Shaping a minibinder for a bacterial regulatory domain

The target is a regulatory domain protein from bacteria.

Target sequence: MPGEVQPVDVDVDEIVRKVYLKAIDVVGGLRRLVEYRNLTWVPSLIEASYIVVLHELYNKTADEIAEFLGISSSTVYNVLRADTEKVLEKLEEERQEKDLRTHVAGGIAKLAFHELLKSGEIEKL

The binder is a helical miniprotein of 63 residues.

Starting sequence: MSRAQEDAYLAIVFILYEIQQNGGSPREVTRALEALAERVKGSPAARKMVEDFIALYKERYGQ

Backbone model:
């Protein structure tokens, strides 16, 4: 039976906006931001936030997410499999090496998403 | 944060990204942030956020 639920697509952008804003706080906020010479992870974080929200809140599969966002399934898998336990340590290492083009954005977005859930700023659908 | 504060927060992030990724100088960043502060003067909280960041940025880069 199709679970035709009213699209919550109008809310997706707002939830993603919350995740993205929280993700900047996860990396240390504006105070830490002045210390980064390489900000290539910044655009990736927006995309990663969409991936995490669509997967965790809207129950989309990786393939559905890839099609929806117009990106490769490989990119989606890299975000979804990101390891949150060492992401901040890895971010510090890559800051010193001046290259943050990996799936670190996925770990940051996951941490931000979970913090919003725990605080109640986002509620499960 | 208010919507105006959220917009200012994000504007700071993208100003840094755009200018630094295009080889811009700390002076160019400071100039862009000061322009942002003027654009958000209608929200004292957002303006304070931008001005606090400018101070942080100048402390780091000596502007």
């Amino acid at each position: 039976m199709p679970g035709e639920v009213q699209p919550v697509d109008v809310d997706v952008d707002e939830i993603v906006r919350k995740v993205y804003l929280k993700a900047i706080d996860v990396v240390g906020g504006l105070r830490r931001l002045v210390e980064y010479r390489n900000l290539t992870w910044v655009p990736s974080l927006i995309e990663a936030s969409y991936i995490v929200v669509l997967h965790e809140l809207y129950n989309k599969t990786a393939d559905e997410i890839a099609e929806f966002l117009g990106i490769s399934s490989s990119t989606v898998y890299n975000v979804l499999r990101a390891d949150t336990e060492k992401v901040l340590e890895k971010l510090e290492e890559e800051r010193q090496e001046k290259d943050l083009r990996t799936h670190v954005a996925g770990g940051i977005a996951k941490l931000a998403f979970h913090e919003l859930l725990k605080s109640g700023e986002i509620e499960k659908l | 944060m208010s919507r105006a504060q959220e917009d200012a927060y994000l504007a700071i992030v993208f100003i840094l990204y755009e200018i630094q990724q295009n080889g811009g100088s700390p002076r160019e960043v400071t100039r862009a942030l000061e322009a942002l502060a003027e654009r958000v003067k209608g929200s004292p909280a957002a303006r304070k956020m931008v001005e606090d960041f400018i101070a942080l940025y100048k402390e780091r880069y000596g502007q």

The target's site is mostly helical. It combines nonpolar residues (L21, I24, L30, L33, V34, V42, P43, I46 and the loop residue L39) with Y20 and the charged E14, R17, K18, D25 and R31. The binder meets it with helices 1 and 3.

Every structure and outcome here is computed, not measured. Each round swaps binder residues in the parent, the best design so far. Target residues are always identified as such.

1. Binder E6 forms a salt bridge with target R17 and touches L21, while binder Y9 lies against target L21, I24 and L30 and hydrogen-bonds to D25. How do E6T and Y9S affect predicted binding? Very negatively, so the parent stays. No reliable pose emerges. Both replacements are short and neutral, which probably sacrifices reach and charge pairing.

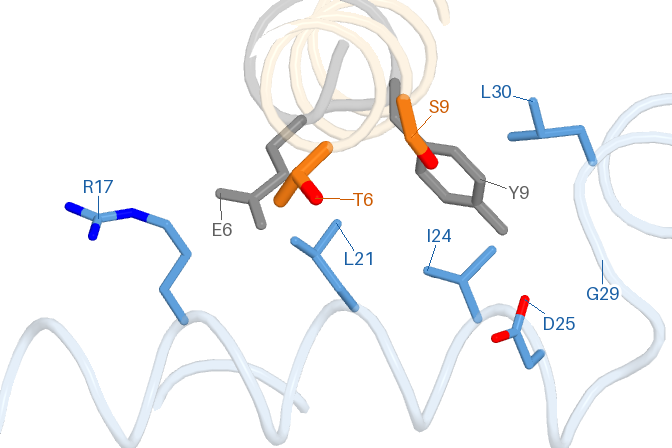
Y9S and E6T near target R17, L21 and D25, with old side chains gray, new ones orange and target residues blue. Dashes in these pictures mark polar contacts in a single prediction; a bond that most other predictions lack is treated as absent in the text.

2. Binder Y9 spans target L21, I24, D25 and L30, and binder Y17 rests on target L39, V42 and P43. Do Y9H and Y17F weaken or strengthen predicted binding? They weaken it and are dropped. The model cannot place this variant confidently. Histidine's shorter reach or the missing hydroxyl at 17 could be responsible.

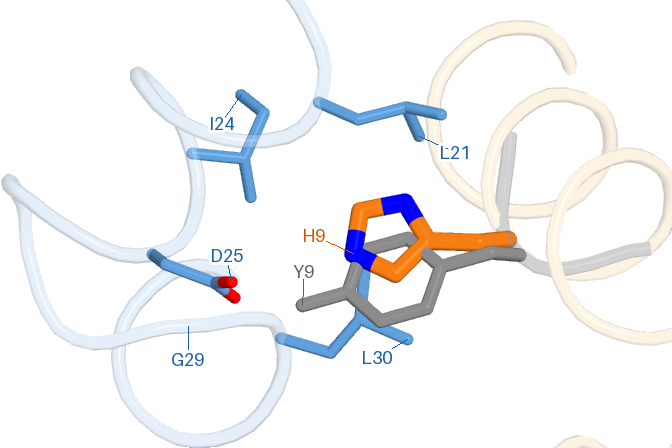
Y9H beside target L21, I24, D25 and L30.

3. Binder Q20 hydrogen-bonds to the backbone of target Y36, and binder F53 covers target L30 and V34. Are Q20Y and F53L a predicted gain, loss or wash? A wash, and neither is kept. The tyrosine leans on target R37 and L39, while leucine preserves the phenylalanine's contacts. New packing may offset the lost hydrogen bond.

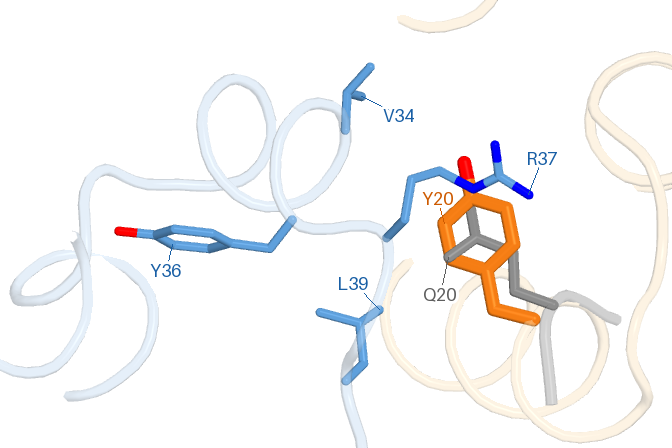
Q20Y near target Y36, R37 and L39.

4. Binder Q21 only grazes target R37 through T40, and binder R60 lies against target V34. Is the Q21F, R60P variant predicted to outperform the parent? No, it underperforms and is set aside, with no dependable pose. Proline may disrupt helix 3, though the phenylalanine could also contribute.

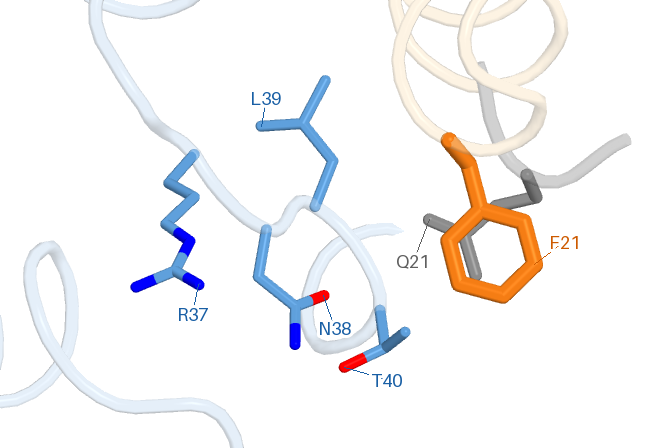
Q21F beside target R37, N38, L39 and T40.

5. Binder I12 sits against target L30. Is the binder expected to bind better with I12K? No, far worse, so isoleucine stays. The complex is too uncertain to read, but this lone swap suggests that a charge is poorly tolerated against this nonpolar spot.

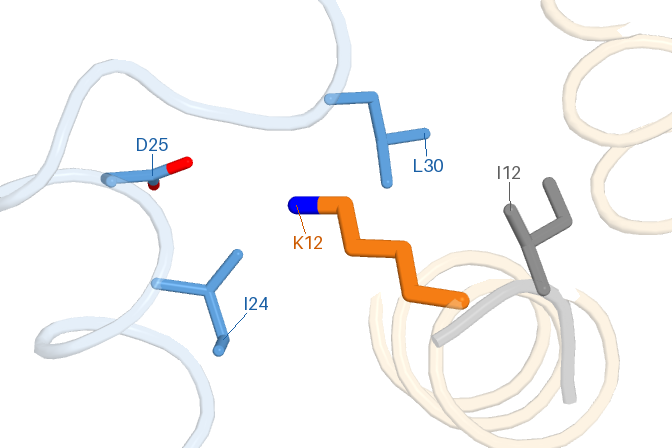
I12K, overlaid on the parent's pose, near target I24, D25 and L30.

6. Binder E6 pairs with target R17 and touches L21; binder L10 contacts target Y20 and L21. What do E6W and L10K do to predicted binding? They harm it greatly and are discarded. No convincing pose remains. Removing an acid and adding a base near the target's positive R17 plausibly turns attraction into repulsion.

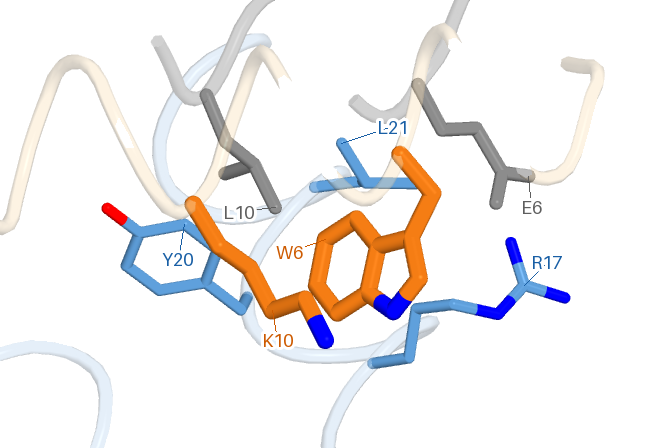
E6W and L10K facing target R17, Y20 and L21.

7. On helix 3, binder M49 brushes target L30 and binder Y57 brushes target V34. Do M49L and Y57F weaken or strengthen modelled binding? Neither; it holds steady, as does the parent. Leucine still skims target L30, and phenylalanine finds no lasting partner. Such marginal contacts probably leave little to lose.

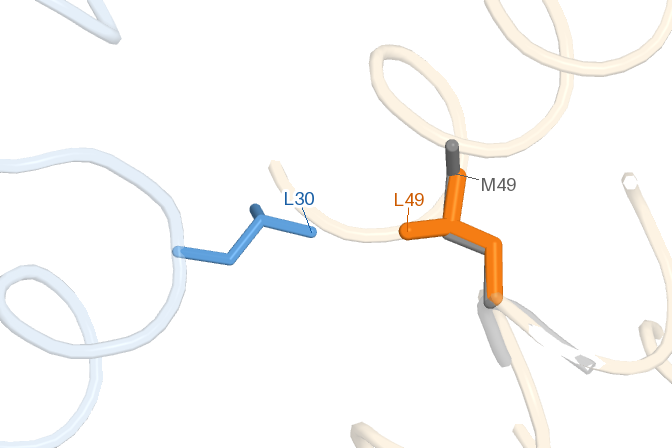
M49L next to target L30.

8. Binder V13 nestles among target I24, L33 and V42. Is V13I a gain, loss or wash in the prediction? A gain, and it becomes the parent. Isoleucine touches the same residues, so its extra carbon likely fills this hydrophobic space more snugly.

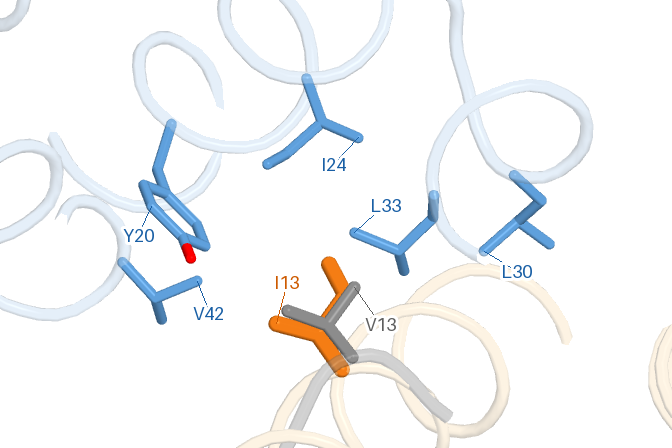
V13I among target I24, L30, L33 and V42.

9. Binder Y9 touches target L21, I24 and L30 and hydrogen-bonds to D25, while binder Q20 now just skims target Y36 and L39. Does the Y9K, Q20R variant beat the parent in predicted binding? Yes, and both swaps carry forward. Lysine lays its carbon chain on target L21 and L30 and forms a salt bridge with D25. Arginine hydrogen-bonds to the backbone of target Y36 and R37 and rests on L39. Either could explain the gain, since both combine packing with a polar anchor.

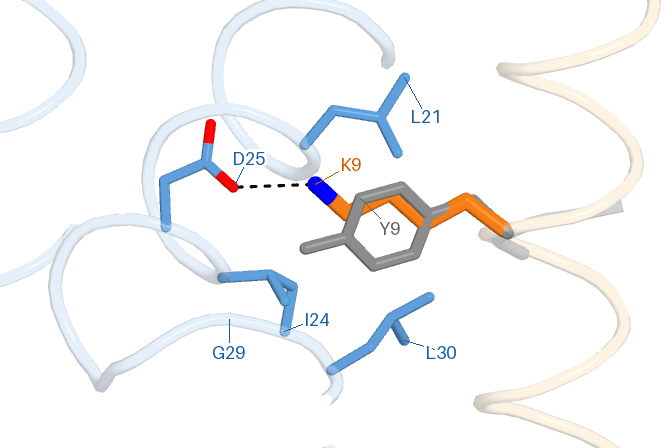
Y9K near target L21, D25 and L30.

10. Neither A11 nor Q21 of the binder keeps steady contact with the target. Is binding predicted to be better with A11E and Q21E? Yes, better, and both join the parent. The glutamates have no steady partners either, and binder F14 loses contact with target V42 and I46. The contacts do not explain this gain.

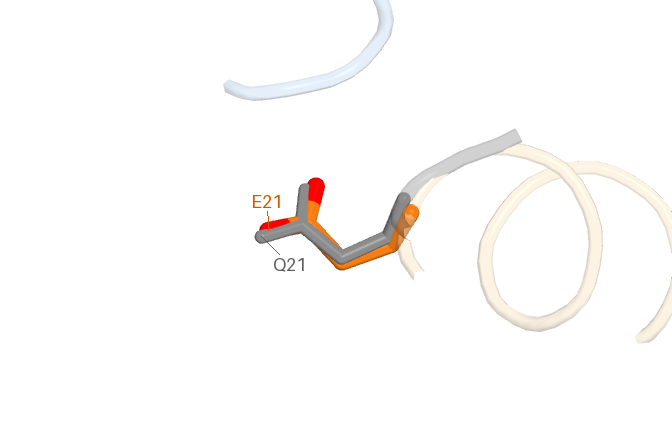
Q21E, with no target residue close enough to draw.

11. Binder E6 bridges to target R17 and touches L21, and binder Y17 covers target L39 and P43. How is predicted binding affected by E6D and Y17R? Very badly, so neither survives. Aspartate still touches target L21 but loses the salt bridge, probably because it is shorter. Arginine retains only target P43, suggesting a poor substitute for the ring. Binder L16 and Y57 also lose their grip on target L33 and V34, respectively.

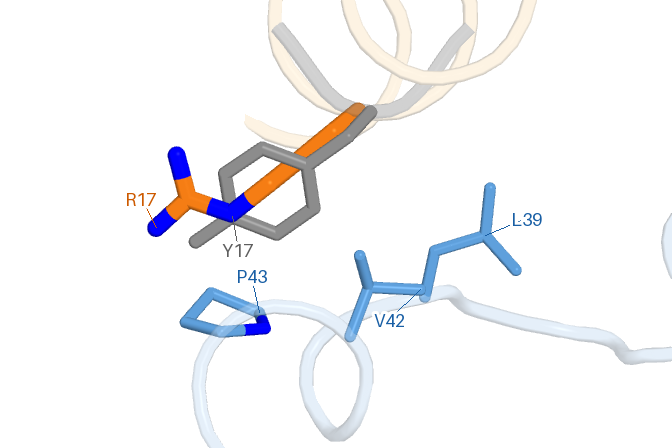
Y17R near target L39, V42 and P43.

12. Binder L10 lies against target R17, Y20 and L21, and binder L16 against target L33. Do L10Q and L16S weaken or strengthen computed binding? They strengthen it, giving a new parent. Glutamine stays against target R17 and hydrogen-bonds to Y20, while serine hardly reaches target L33 or L39. Binder E6 gains a salt bridge with target K18. A neutral amide may suit this partly polar patch, although the swaps cannot be credited separately.

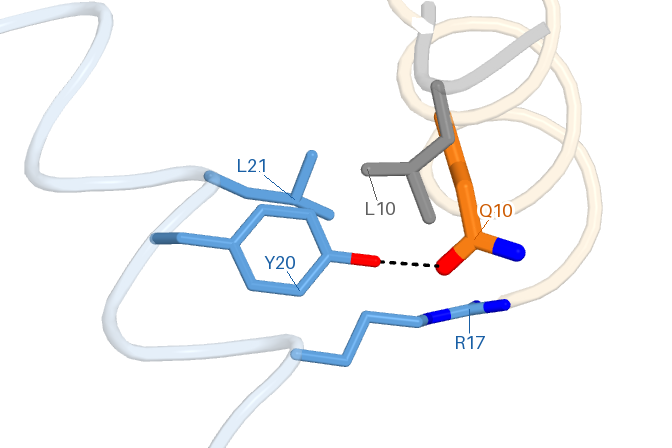
L10Q beside target R17, Y20 and L21.

13. Binder K9 pairs with target D25, hydrogen-bonds to the backbone of L21 and lies along L21, I24 and L30. Binder Y17 covers target L39, V42 and P43. Do K9R and Y17E come out as a predicted gain, loss or wash? A heavy loss, with no trustworthy pose, and both are dropped. Arginine preserves the charge at 9, so the likelier cause is an acid replacing the ring on a nonpolar patch.

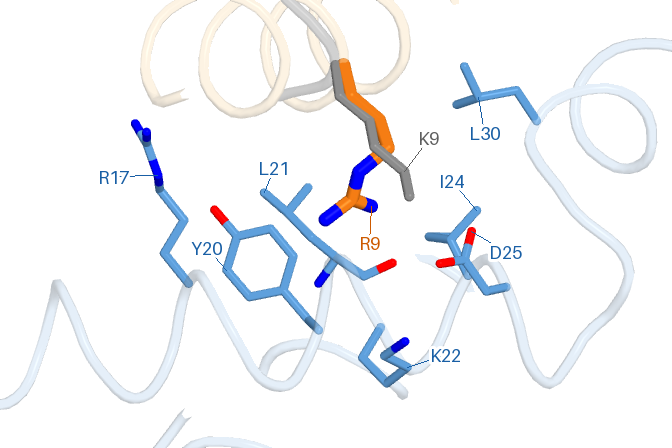
K9R, overlaid on the parent's pose, near target L21, I24 and D25.

14. Binder L56 rests against target R31. Is the L56Q variant expected to outperform the parent? No, it falls far short, and leucine remains. Its placement is uncertain. Leucine probably packs on the carbon stretch of the target's arginine, a job that polar glutamine would do poorly.

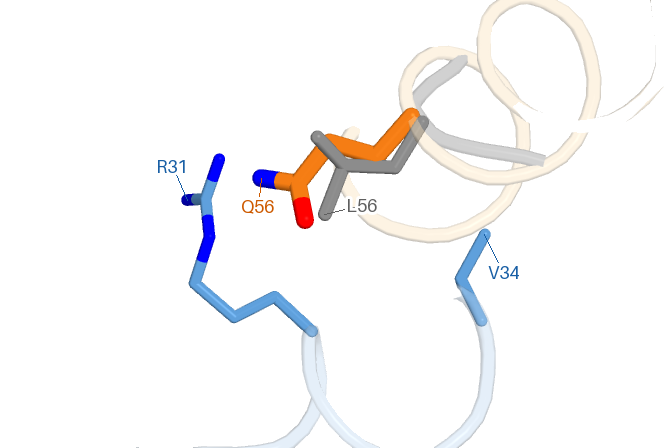
L56Q, overlaid on the parent's pose, near target R31 and V34.

15. Binder E6 pairs with target R17 and K18 and touches L21; binder Q10 contacts target R17 and hydrogen-bonds to Y20. Is modelled binding better with E6P and Q10F? No, much worse, so the parent stands. The model settles on no clear pose. Neither replacement can make those polar bonds, and proline may also distort helix 1.

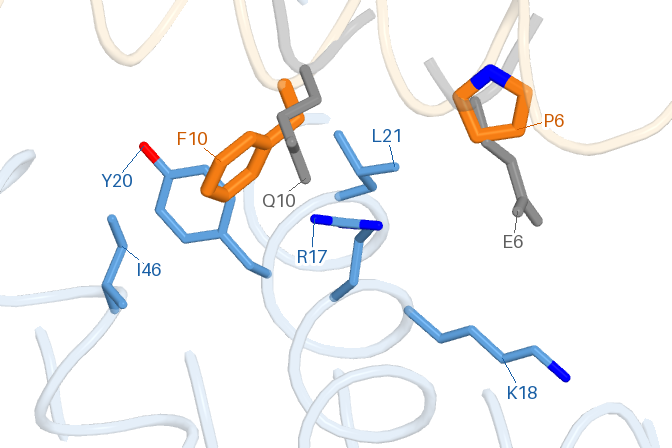
Q10F and E6P near target R17, K18, Y20 and L21.

16. Binder R20 hydrogen-bonds to the backbone of target L33, Y36 and R37 and touches L39, while binder L56 meets target R31. How do R20E and L56V affect predicted binding? Negatively, and they are left behind. Glutamate only grazes target L39, while valine touches target R31 and V34. An acid may sit badly near backbone carbonyls, or the shorter valine may fit less well.

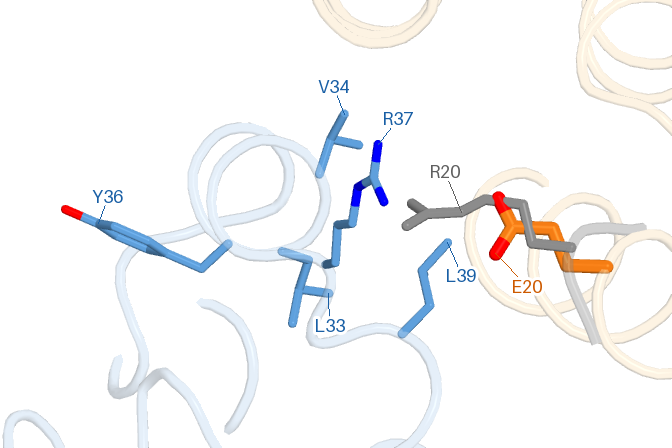
R20E near target L33, Y36, R37 and L39.

17. Binder D7 forms a salt bridge with target R17, and binder L56 leans on target R31. Do D7N and L56Y weaken or strengthen predicted binding? They weaken it sharply and are discarded. With no reliable pose the cause is unclear, but asparagine gives up the charge and tyrosine may be too bulky.

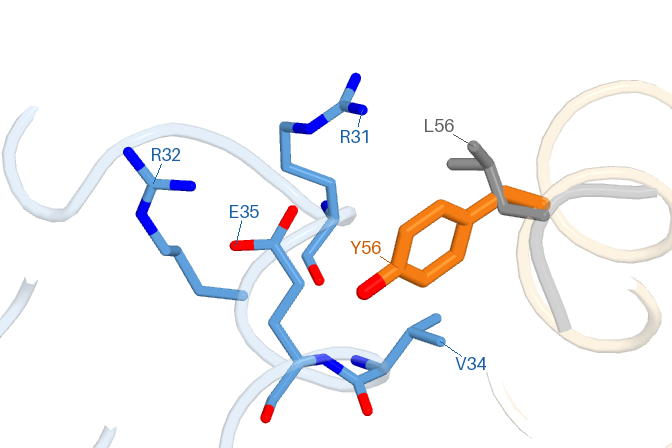
L56Y, overlaid on the parent's pose, near target R31, R32, V34 and E35.

18. Binder R20 bonds to the backbone of target L33, Y36 and R37 and rests on L39; binder F53 covers target L30, L33 and V34. Are R20L and F53M a predicted gain, loss or wash? A gain, and both are kept. Leucine retains target L39 without the hydrogen bonds, and methionine touches target L30 and L33. Nonpolar packing may suffice at 20, or flexible methionine may fit better; the fewer contacts alone do not explain it.

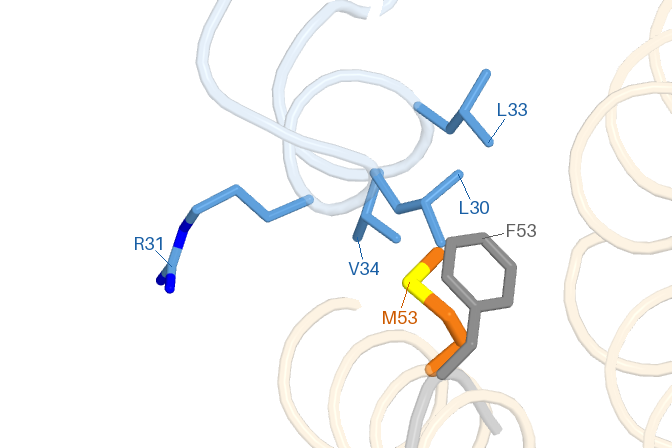
F53M beside target L30, L33 and V34.

The round 18 design is the best overall, with a confidently modelled interface and far better predicted binding than the start. It carries Y9K, L10Q, A11E, V13I, L16S, Q20L, Q21E and F53M.

Final sequence: MSRAQEDAKQEIIFISYEILENGGSPREVTRALEALAERVKGSPAARKMVEDMIALYKERYGQ

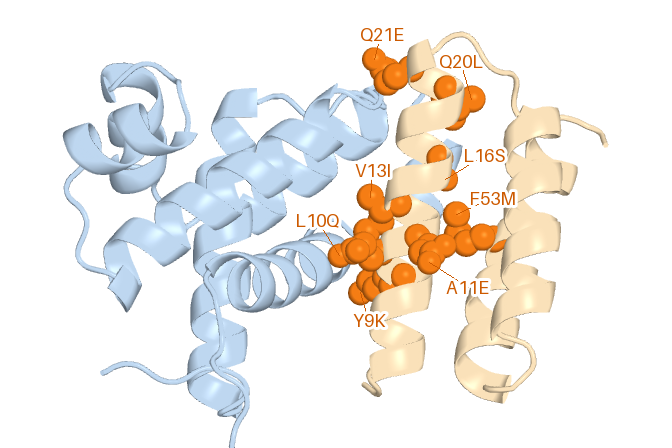
The final complex, with the target pale blue, the binder pale orange and side chains that differ from the start as orange spheres.

So what does this target want from a binder? At the charged end of the site, the predictions favor glutamate at binder position 6 for target R17 and K18, aspartate at 7 for target R17, and lysine at 9 for target D25. Neutral glutamine at 10 suits target Y20. Binder R3 pairs with target E14 but is untested.

Across the nonpolar surface, they favor isoleucines at 12 and 13 against target L30 and I24, tyrosine at 17 over target L39, V42 and P43, and leucine at 20 on target L39. Helix 3 does best with methionine at 53 on target L30 and L33 and leucine at 56 on target R31.

The clearest things to avoid, each tested alone, are lysine at 12 and glutamine at 56. The predictions also discourage replacing binder E6, D7 or Y17, putting an acid at 20 and introducing proline into either contacting helix, though that evidence comes only from paired swaps.